Nanobody substitutions against a KTSC domain

A phenylalanine on a strand, with a leucine beside it, marks the binding site on this KTSC domain-containing protein from Alicyclobacillus. No binder here has been made or assayed; all structures and outcomes are computed.

Target: MEGKETVLFSDYGIEIIRKRDAIYIRYDAGEIVPRFVESRITEEEFYKAIKSPQDAYEVILSIQERESNP

Starting nanobody: QVQLVESGGGSVQAGGSLRLSCVASGDTSSIELAGWFRQAPGKEREGVAALFIGVDITYYADSVKGRFTVSLDNAKNTVYLQMNSLKPEDTALYYCAAQRNSVLSDFIRGRPDYWGQGTQVTVSA

The predicted pose of the binder on its target:
């Protein structure tokens, strides 16, 4: 189904969704004011992020590193 | 409403295998997530495995990953749990569960919409 968005996980202030054939994480990347971003993740990152708030944080850090240092 | 009926429980020796079945009936088209919980004596009920209906993603608790496989037969409205390399600590009452939304965190926190009555699995050393 084209354009369908399925929420897979919603806890710890993150939301993970499936869009078409890819998985995305939505999180607040802001320091002082909220700045919500949506980044593509792998299945391995999905399974790590849902384990705990600390694991989710580690996944977010790795995403920010790869998106900041092209 | 949805009714869930488990079967396939029993006693096996450590290292053995069992396959649990969960047949769903009623308004099954409303289900977006289905899977299995277990509760050992004196312990809290825990999510074991879940399968998203309509997307090719499964979830497993760390304690069973690599040993258990959840699957779906849509034609039979049946969710299976294949349990291999069983250990005594897998001894528990196993529940089939299903929910109308796809949110895995709701499932994991023990809040699915529908529950079966449970089927006992006993693994002897």
């Amino acid at each position: 189904m084209e354009g369908k968005e399925t929420v897979l996980f919603s806890d710890y202030g993150i939301e993970i969704i499936r869009k078409r054939d890819a998985i995305y994480i939505r999180y607040d990347a802001g320091e002082i004011v909220p700045r919500f971003v949506e980044s593509r993740i792998t299945e391995e990152e999905f399974y790590k992020a849902i384990k705990s708030p600390q694991d989710a944080y580690e996944v977010i850090l790795s995403i920010q590193e790869r998106e900041s240092n092209p | 409403q949805v009714q869930l009926v488990e079967s396939g429980g029993g006693s096996v020796q450590a290292g053995g295998s069992l396959r649990l079945s969960c047949v769903a009936s009623g308004d099954t088209s409303s289900i977006e997530l289905a899977g299995w919980f277990r509760q050992a004596p004196g312990k809290e009920r825990e999510g074991v495995a879940a399968l998203f209906i309509g997307v090719d993603i499964t979830y497993y608790a760390d304690s069973v990953k690599g040993r258990f496989t959840v699957s779906l037969d849509n034609a039979k409205n049946t969710v299976y749990l294949q349990m291999n390399s069983l250990k005594p600590e897998d001894t528990a009452l196993y529940y089939c569960a299903a929910q109308r939304n796809s949110v895995l965190s709701d499932f994991i926190r023990g809040r699915p919409d529908y529950w079966g009555q449970g089927t006992q699995v006993t693994v002897s050393a």

Numbering is sequential along each chain, without an antibody scheme. The nanobody's CDR3 loop lies along the target strand from Val7 to Asp11, which includes that phenylalanine, Phe9. Its CDR2 loop meets the target's strand residues Leu8, Arg18 and Ile23 and helix residues Phe46, Tyr47 and Ile50. All substitutions are in the nanobody, and each variant is compared with the baseline, the best design so far.

1. Problem: Tyrosine 59 in CDR2 packs against target Ile50. Assess whether changing it to arginine is likely to gain or lose affinity. Solution: It is likely to lose a great deal, and no reliable pose emerges. A flexible, charged side chain probably covers the nonpolar isoleucine less well than a ring.

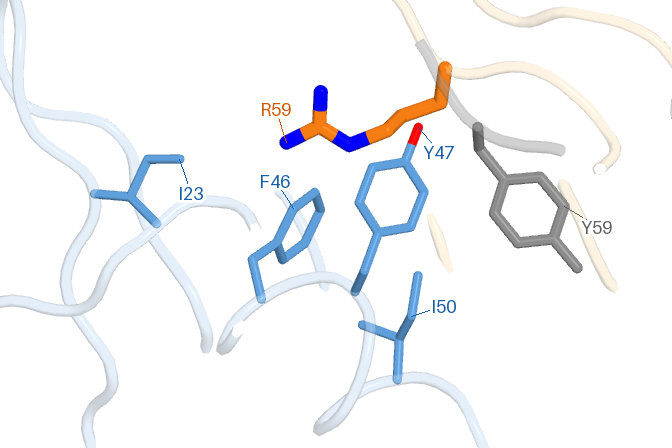
Tyrosine 59 to arginine near target Tyr47 and Ile50, with the old side chain gray, the new orange and target residues blue. These views use one predicted model apiece and draw its polar contacts as dashes; the text follows the consensus of the predictions, so the two can differ.

2. Problem: Serine 105 in CDR3 rests on target Phe9 and hydrogen bonds to the Ser10 backbone. Tell me if serine 105 to valine compromises predicted binding. Solution: Yes, severely, and the nanobody's placement becomes uncertain. Valine has no hydroxyl to offer the backbone, and its branching may crowd the strand.

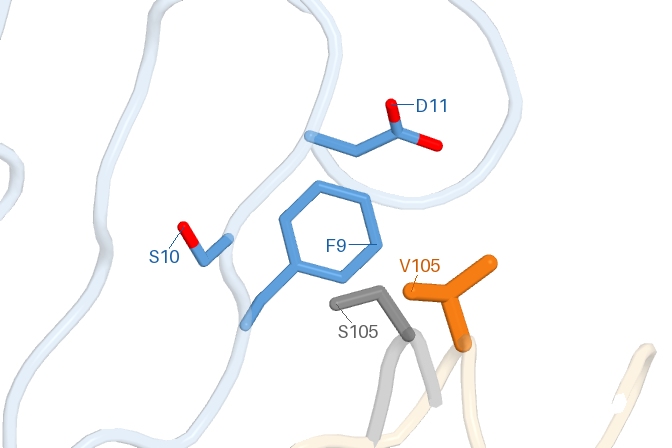
Serine 105 to valine, with target Phe9, Ser10 and Asp11.

3. Problem: In CDR3, serine 102, leucine 104 and serine 105 hydrogen bond to the target backbone at Val7, Leu8 and Ser10. Is a variant changing them to histidine, methionine and alanine, respectively, predicted to bind better? Solution: No, far worse, with no dependable pose. Losing the hydroxyls may loosen the loop, though no single substitution can be blamed.

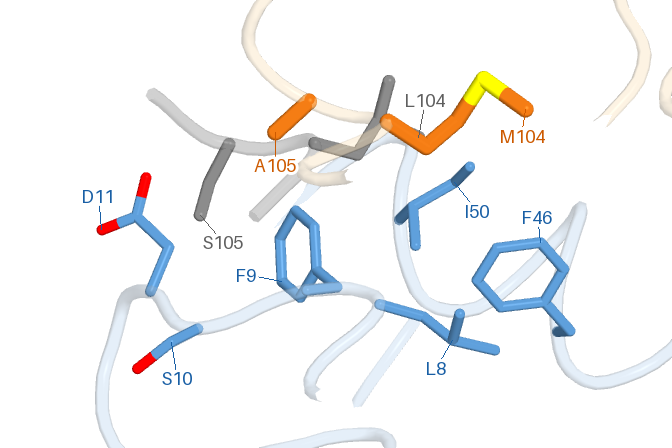
Serine 105 to alanine and leucine 104 to methionine near target Leu8, Phe9 and Ser10.

4. Problem: Isoleucine 57 in CDR2 packs on target Ile23 and Phe46, valine 103 in CDR3 on Val7 and Phe9, and serine 105 on Phe9. Does changing them to aspartate, methionine and tyrosine, respectively, leave affinity intact? Solution: No, predicted affinity drops steeply and the docking is unresolved. Charge in a nonpolar patch and extra bulk along the strand are both plausible causes.

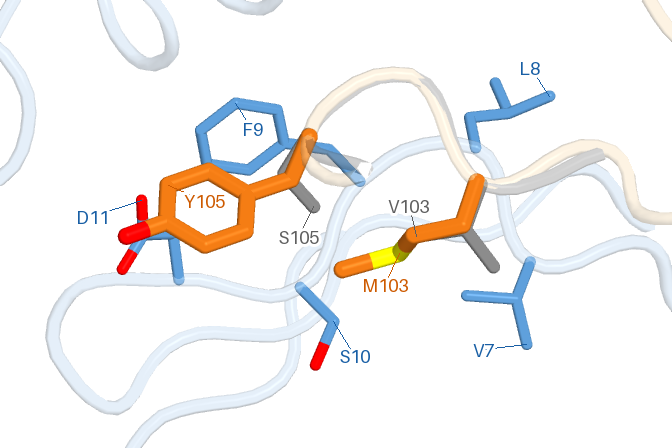
Serine 105 to tyrosine and valine 103 to methionine, laid onto the baseline pose near target Val7 and Phe9.

5. Problem: Tyrosine 59 covers target Ile50, and serine 102 bonds to the Val7 backbone. What do tyrosine 59 to tryptophan and serine 102 to methionine do to the complex? Solution: They are predicted to weaken it greatly, leaving no trustworthy pose. Both side chains grow, and either may fit poorly.

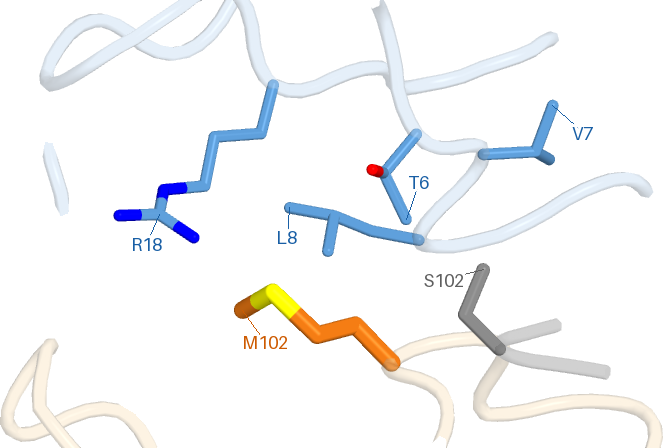
Serine 102 to methionine beside target Thr6, Val7 and Leu8.

6. Problem: Phenylalanine 52 in CDR2 packs on target Leu8, while serine 102 and valine 103 meet Val7. Assess the likely affinity after changing them to asparagine, methionine and glutamate, respectively. Solution: It is likely to fall, and the binding mode is unclear. Two hydrophobic side chains become polar, which probably suits this nonpolar stretch of strand poorly.

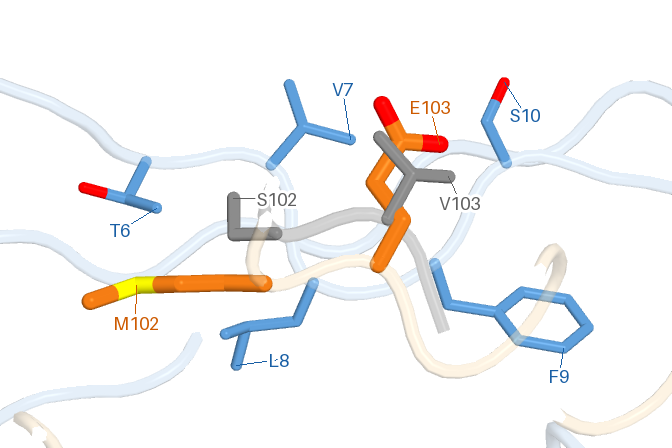
Valine 103 to glutamate and serine 102 to methionine near target Val7 and Phe9.

7. Problem: Phenylalanine 52 touches target Leu8, tyrosine 59 touches Ile50, and leucine 104 pairs with the Leu8 backbone. Tell me if changing them to proline, asparagine and lysine, respectively, compromises binding. Solution: Yes, heavily, by prediction, and no convincing complex forms. Two rings disappear and a charge arrives near nonpolar residues; any of these could be responsible.

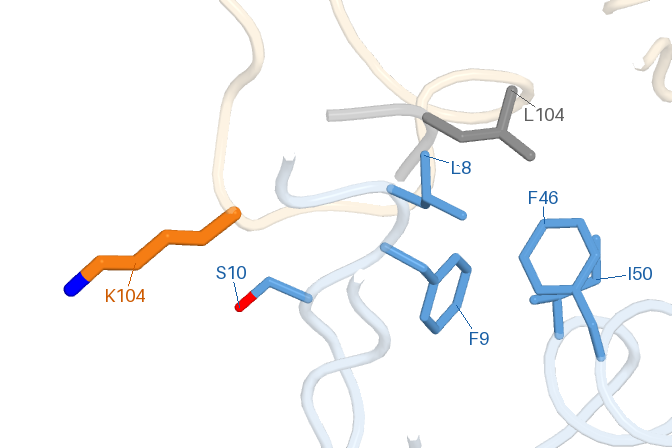
Leucine 104 to lysine, laid onto the baseline pose near target Leu8, Phe9 and Phe46.

8. Problem: Isoleucine 57 packs on target Ile23 and Phe46, and leucine 104 pairs with the Leu8 backbone. Is the variant with isoleucine 57 to leucine and leucine 104 to isoleucine predicted to bind better? Solution: Yes, far better, and it becomes the baseline. Leu57 keeps target Ile23 and trades Phe46 for Glu43. Ile104 keeps the backbone bond and adds packing on Phe9. Moving a branch point preserves size and hydrophobicity while apparently improving fit, though the two substitutions share the credit.

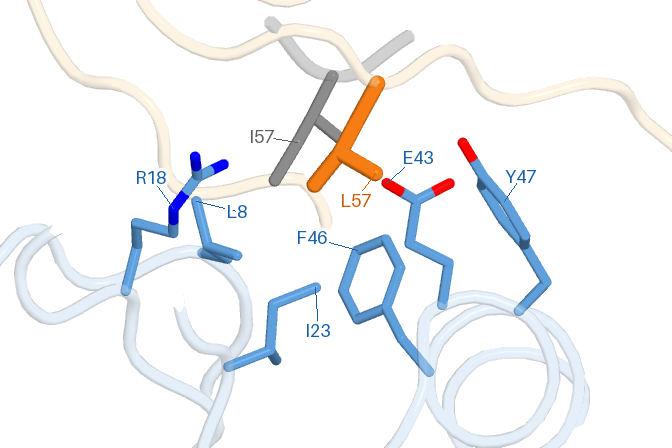
Isoleucine 57 to leucine among target Ile23, Glu43 and Phe46.

9. Problem: Phenylalanine 52 now packs on target Leu8 and Phe46, tyrosine 59 on Ile50, and serine 102 bonds to Val7. Does changing both aromatics to leucine and the serine to glutamate leave affinity intact? Solution: No, computed affinity falls sharply and the pose is doubtful. Reduced cover over target Ile50, or a new charge beside the strand, may contribute.

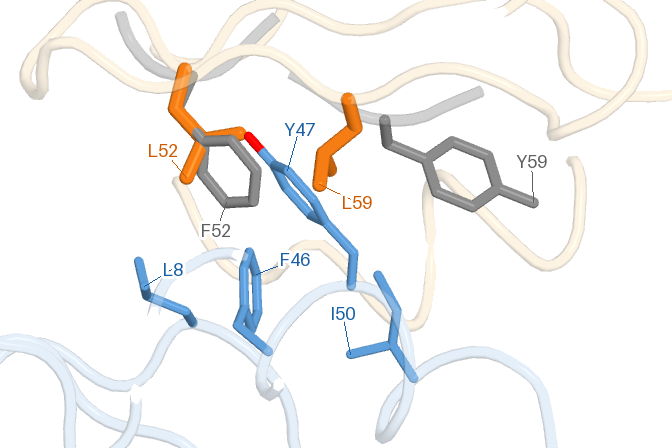
Tyrosine 59 and phenylalanine 52 to leucine near target Leu8, Phe46 and Ile50.

10. Problem: Isoleucine 104 pairs with the target's Leu8 backbone and packs on Phe9. What does isoleucine 104 to tyrosine do to the complex? Solution: It is predicted to weaken it. Tyr104 keeps both contacts and reaches target Ile50, while the nanobody's Tyr59 gains packing on Tyr47. These additions do not explain the loss; perhaps the ring fits only with strain.

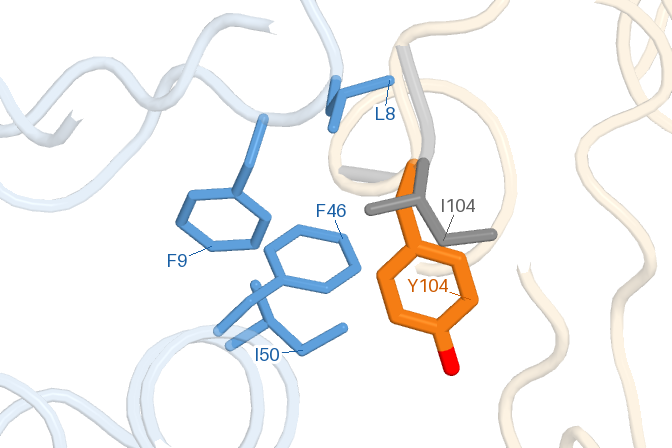
Isoleucine 104 to tyrosine near target Leu8, Phe9 and Ile50.

11. Problem: Aspartate 56 in CDR2 grazes target Arg18 and Glu43, and serine 105 meets Phe9 and Ser10. Assess the likely affinity with aspartate 56 to glutamine and serine 105 to leucine. Solution: A large loss is likely, with no settled pose. The result echoes valine at 105, suggesting a need for a small hydrogen-bonding residue, although the glutamine may also matter.

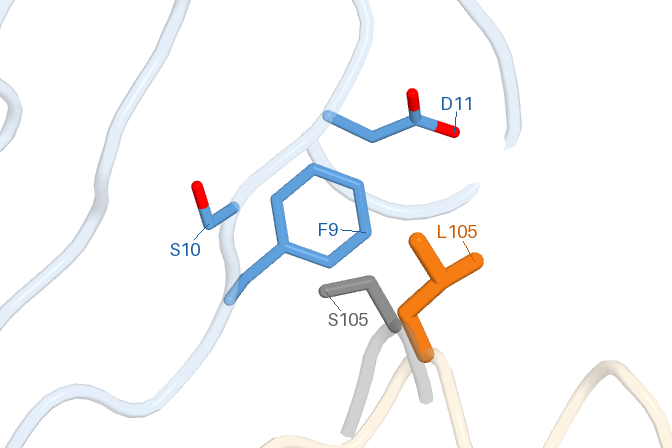
Serine 105 to leucine beside target Phe9, Ser10 and Asp11.

12. Problem: Valine 55 in CDR2 packs on target Arg18, aspartate 56 grazes it, and isoleucine 108 in CDR3 brushes Ile50. Tell me if changing them to threonine, glycine and proline, respectively, compromises predicted binding. Solution: Yes, badly, and the nanobody cannot be placed reliably. Glycine frees a backbone and proline restricts it, so either loop may lose its shape.

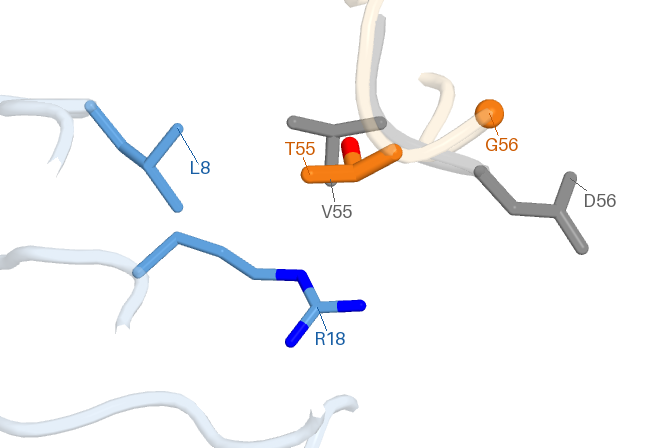
Valine 55 to threonine and aspartate 56 to glycine near target Leu8 and Arg18.

13. Problem: Leucine 57 packs on target Ile23 and Glu43, isoleucine 104 packs on Phe9, and asparagine 101 in CDR3 has no lasting contact. Is a variant changing them to isoleucine, leucine and threonine, respectively, predicted to bind better? Solution: No, far worse. Ile57 touches target Ile23, Phe46 and Tyr47, Leu104 keeps its backbone bond but loses Phe9, and Thr101 makes no steady contact. This largely undoes variant 8, supporting the value of that pair.

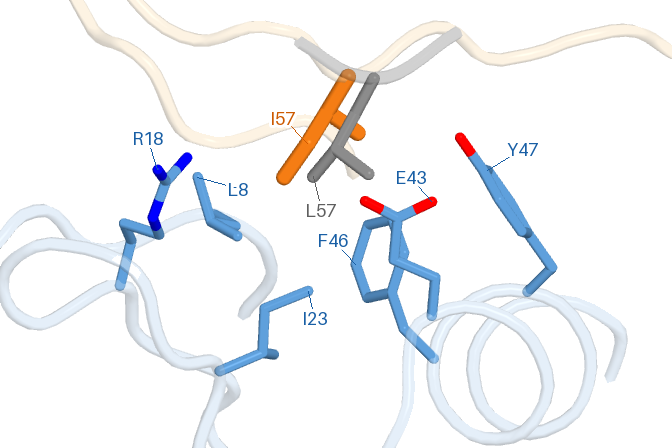
Leucine 57 to isoleucine among target Ile23, Glu43, Phe46 and Tyr47.

14. Problem: Phenylalanine 52 packs on target Leu8 and Phe46. Does phenylalanine 52 to leucine alone leave affinity intact? Solution: Predicted affinity actually increases, making this the baseline. Leu52 only skims target Leu8. The nanobody's Val55 gains a backbone hydrogen bond to Arg18, while its Leu57 loses Ile23 and its Ser102 loses the Val7 bond. CDR2 may settle differently, but the contacts do not readily explain the gain.

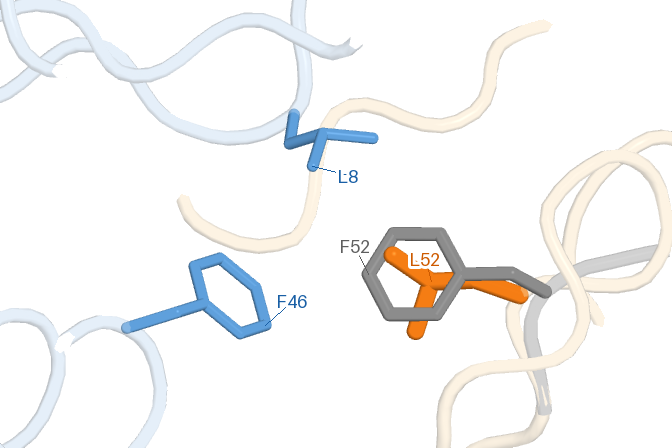
Phenylalanine 52 to leucine beside target Leu8 and Phe46.

15. Problem: Valine 55 now packs on target Leu8 and Arg18, besides its backbone bond to Arg18. What does valine 55 to leucine do to the complex? Solution: It weakens the modelled complex. Leu55 retains the hydrogen bond but loses both packing contacts. With leucine at 52, the compact valine seems to fit better.

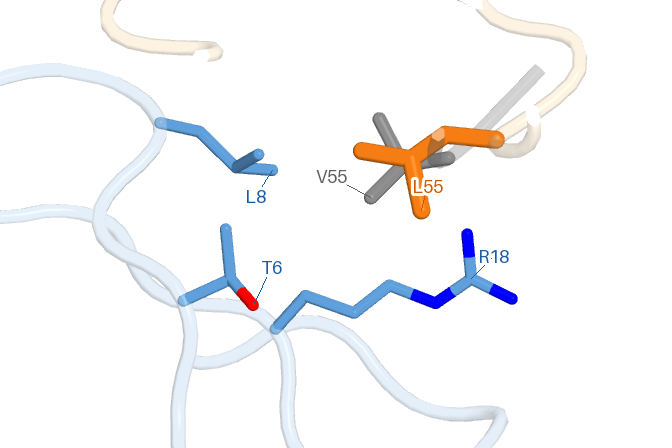
Valine 55 to leucine near target Leu8 and Arg18.

16. Problem: Leucine 52 skims target Leu8, valine 55 packs on Leu8 and Arg18, and isoleucine 108 brushes Phe9 and Ile50. Assess the likely affinity after changing them to phenylalanine, leucine and glutamine, respectively. Solution: A gain is likely, and all three enter the baseline. Phe52 packs on target Leu8 and Phe46, Leu55 keeps only the Arg18 bond, and Leu57 regains Ile23. Gln108 hydrogen bonds to the Ile50 backbone, a natural role for an amide. Since leucine 55 alone is unfavorable, its partners probably compensate, but neither is isolated.

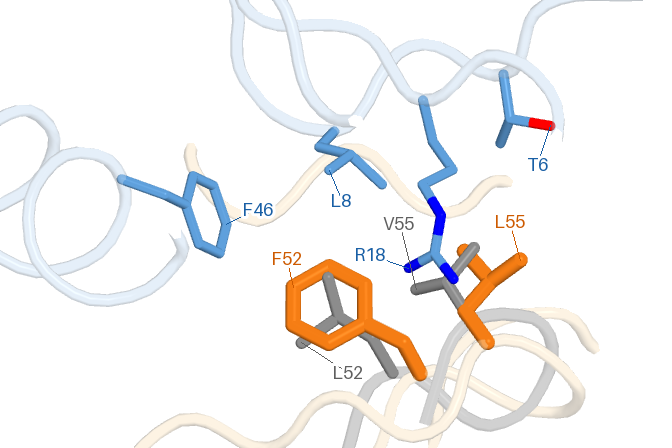
Valine 55 to leucine and leucine 52 to phenylalanine near target Leu8, Arg18 and Phe46.

17. Problem: Phenylalanine 52 again spans target Leu8 and Phe46. Tell me if phenylalanine 52 to alanine compromises predicted binding. Solution: Yes, greatly. Ala52 holds no steady contact. The nanobody's Leu57 picks up target Leu8 and Phe46, and its Ile104 picks up Phe46. However, Tyr59 loses target Ile50, Val103 loses Phe9, and framework Asp62 loses its salt bridge to Lys51. A methyl group apparently leaves a gap that leucine or phenylalanine can fill, unsettling the wider interface.

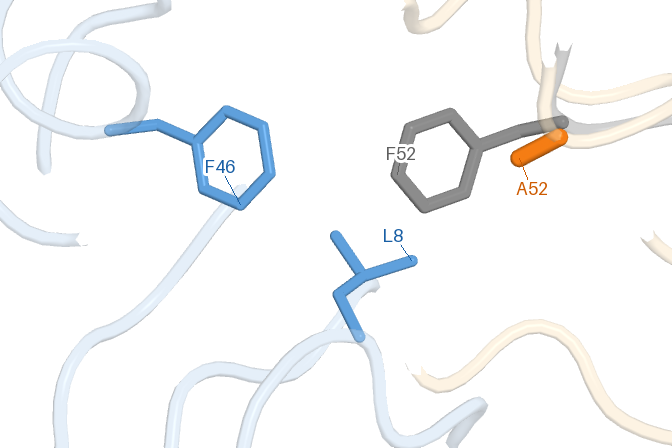
Phenylalanine 52 to alanine beside target Leu8 and Phe46.

18. Problem: Leucine 57 packs on target Ile23 and Glu43, serine 102 grazes the strand, and arginine 109 in CDR3 bonds to the Ser10 backbone and forms a salt bridge with Asp11. Is a variant changing them to tyrosine, aspartate and glycine, respectively, predicted to bind better? Solution: No, far worse, without a credible pose. Glycine cannot make the salt bridge and tyrosine may crowd its site, but their effects are inseparable here.

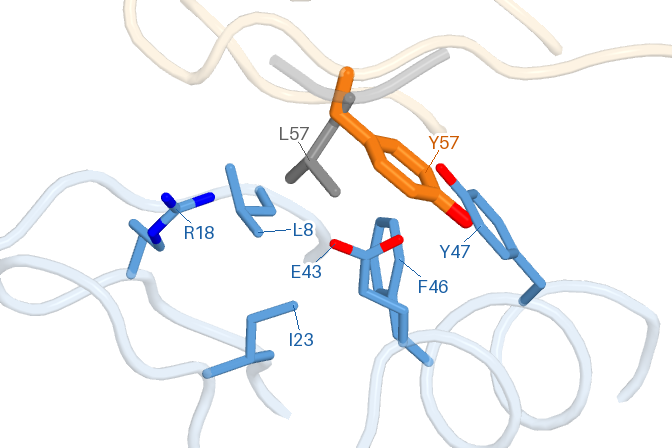
Leucine 57 to tyrosine, laid onto the baseline pose near target Ile23, Glu43 and Phe46.

19. Problem: Phenylalanine 52 packs on target Leu8 and Phe46, isoleucine 104 packs on Phe9 and Ile50, and glutamine 108 bonds to the Ile50 backbone. Does changing the first to glycine and the others to valine leave affinity intact? Solution: No, expected affinity drops steeply and the arrangement is uncertain. Glycine probably leaves a gap as alanine does, while the valines remove bulk and a hydrogen-bonding amide.

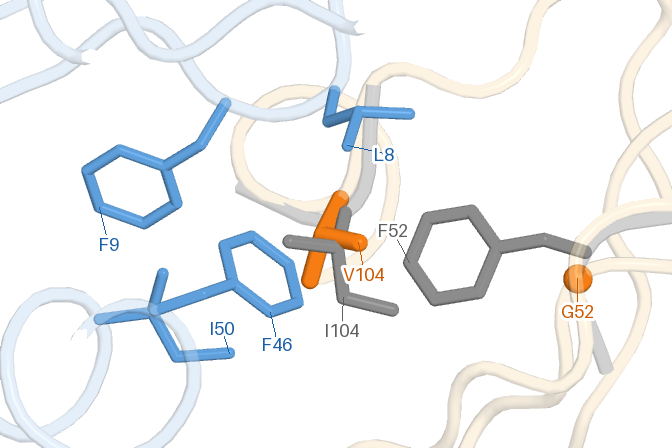
Isoleucine 104 to valine and phenylalanine 52 to glycine near target Leu8, Phe9, Phe46 and Ile50.

Variant 16 is the best overall, with a confidently modelled interface and far better predicted binding than the start. It carries valine 55 to leucine, isoleucine 57 to leucine, leucine 104 to isoleucine and isoleucine 108 to glutamine.

Final nanobody: QVQLVESGGGSVQAGGSLRLSCVASGDTSSIELAGWFRQAPGKEREGVAALFIGLDLTYYADSVKGRFTVSLDNAKNTVYLQMNSLKPEDTALYYCAAQRNSVISDFQRGRPDYWGQGTQVTVSA

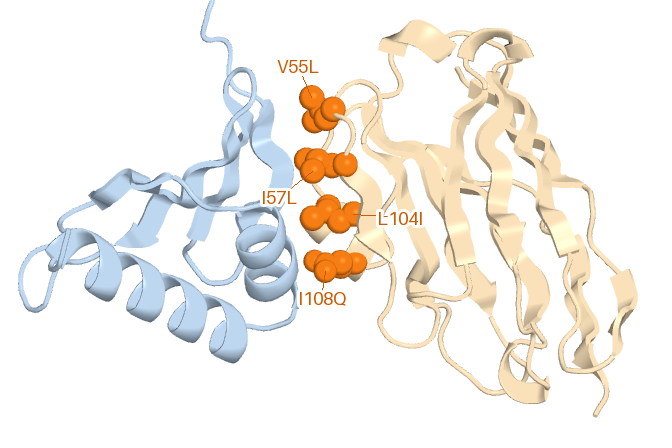
The final complex, target pale blue and nanobody pale orange, with side chains that differ from the start as orange spheres.

The predictions favor closely fitted hydrophobic side chains over the target's nonpolar patch. On the nanobody, that means phenylalanine or leucine at 52 by target Leu8, leucine at 57 against Ile23, tyrosine at 59 over Ile50, and valine 103 and isoleucine 104 against Phe9. The choice between valine and leucine at 55 seems to depend on the accompanying residues.

Around that patch, the favored design supplies hydrogen bonds: from the nanobody backbone at 55, 58 and 104 to target Arg18, Tyr47 and Leu8, from serine 105 to Ser10, and from glutamine 108 to Ile50. Its Arg109 and Asp62 pair with the opposite charges of target Asp11 and Lys51.

Single substitutions argue against alanine at 52, arginine at 59, tyrosine at 104 and valine at 105. Combined variants suggest, less firmly, avoiding charge in the nonpolar patch and glycine or proline in the contact loops.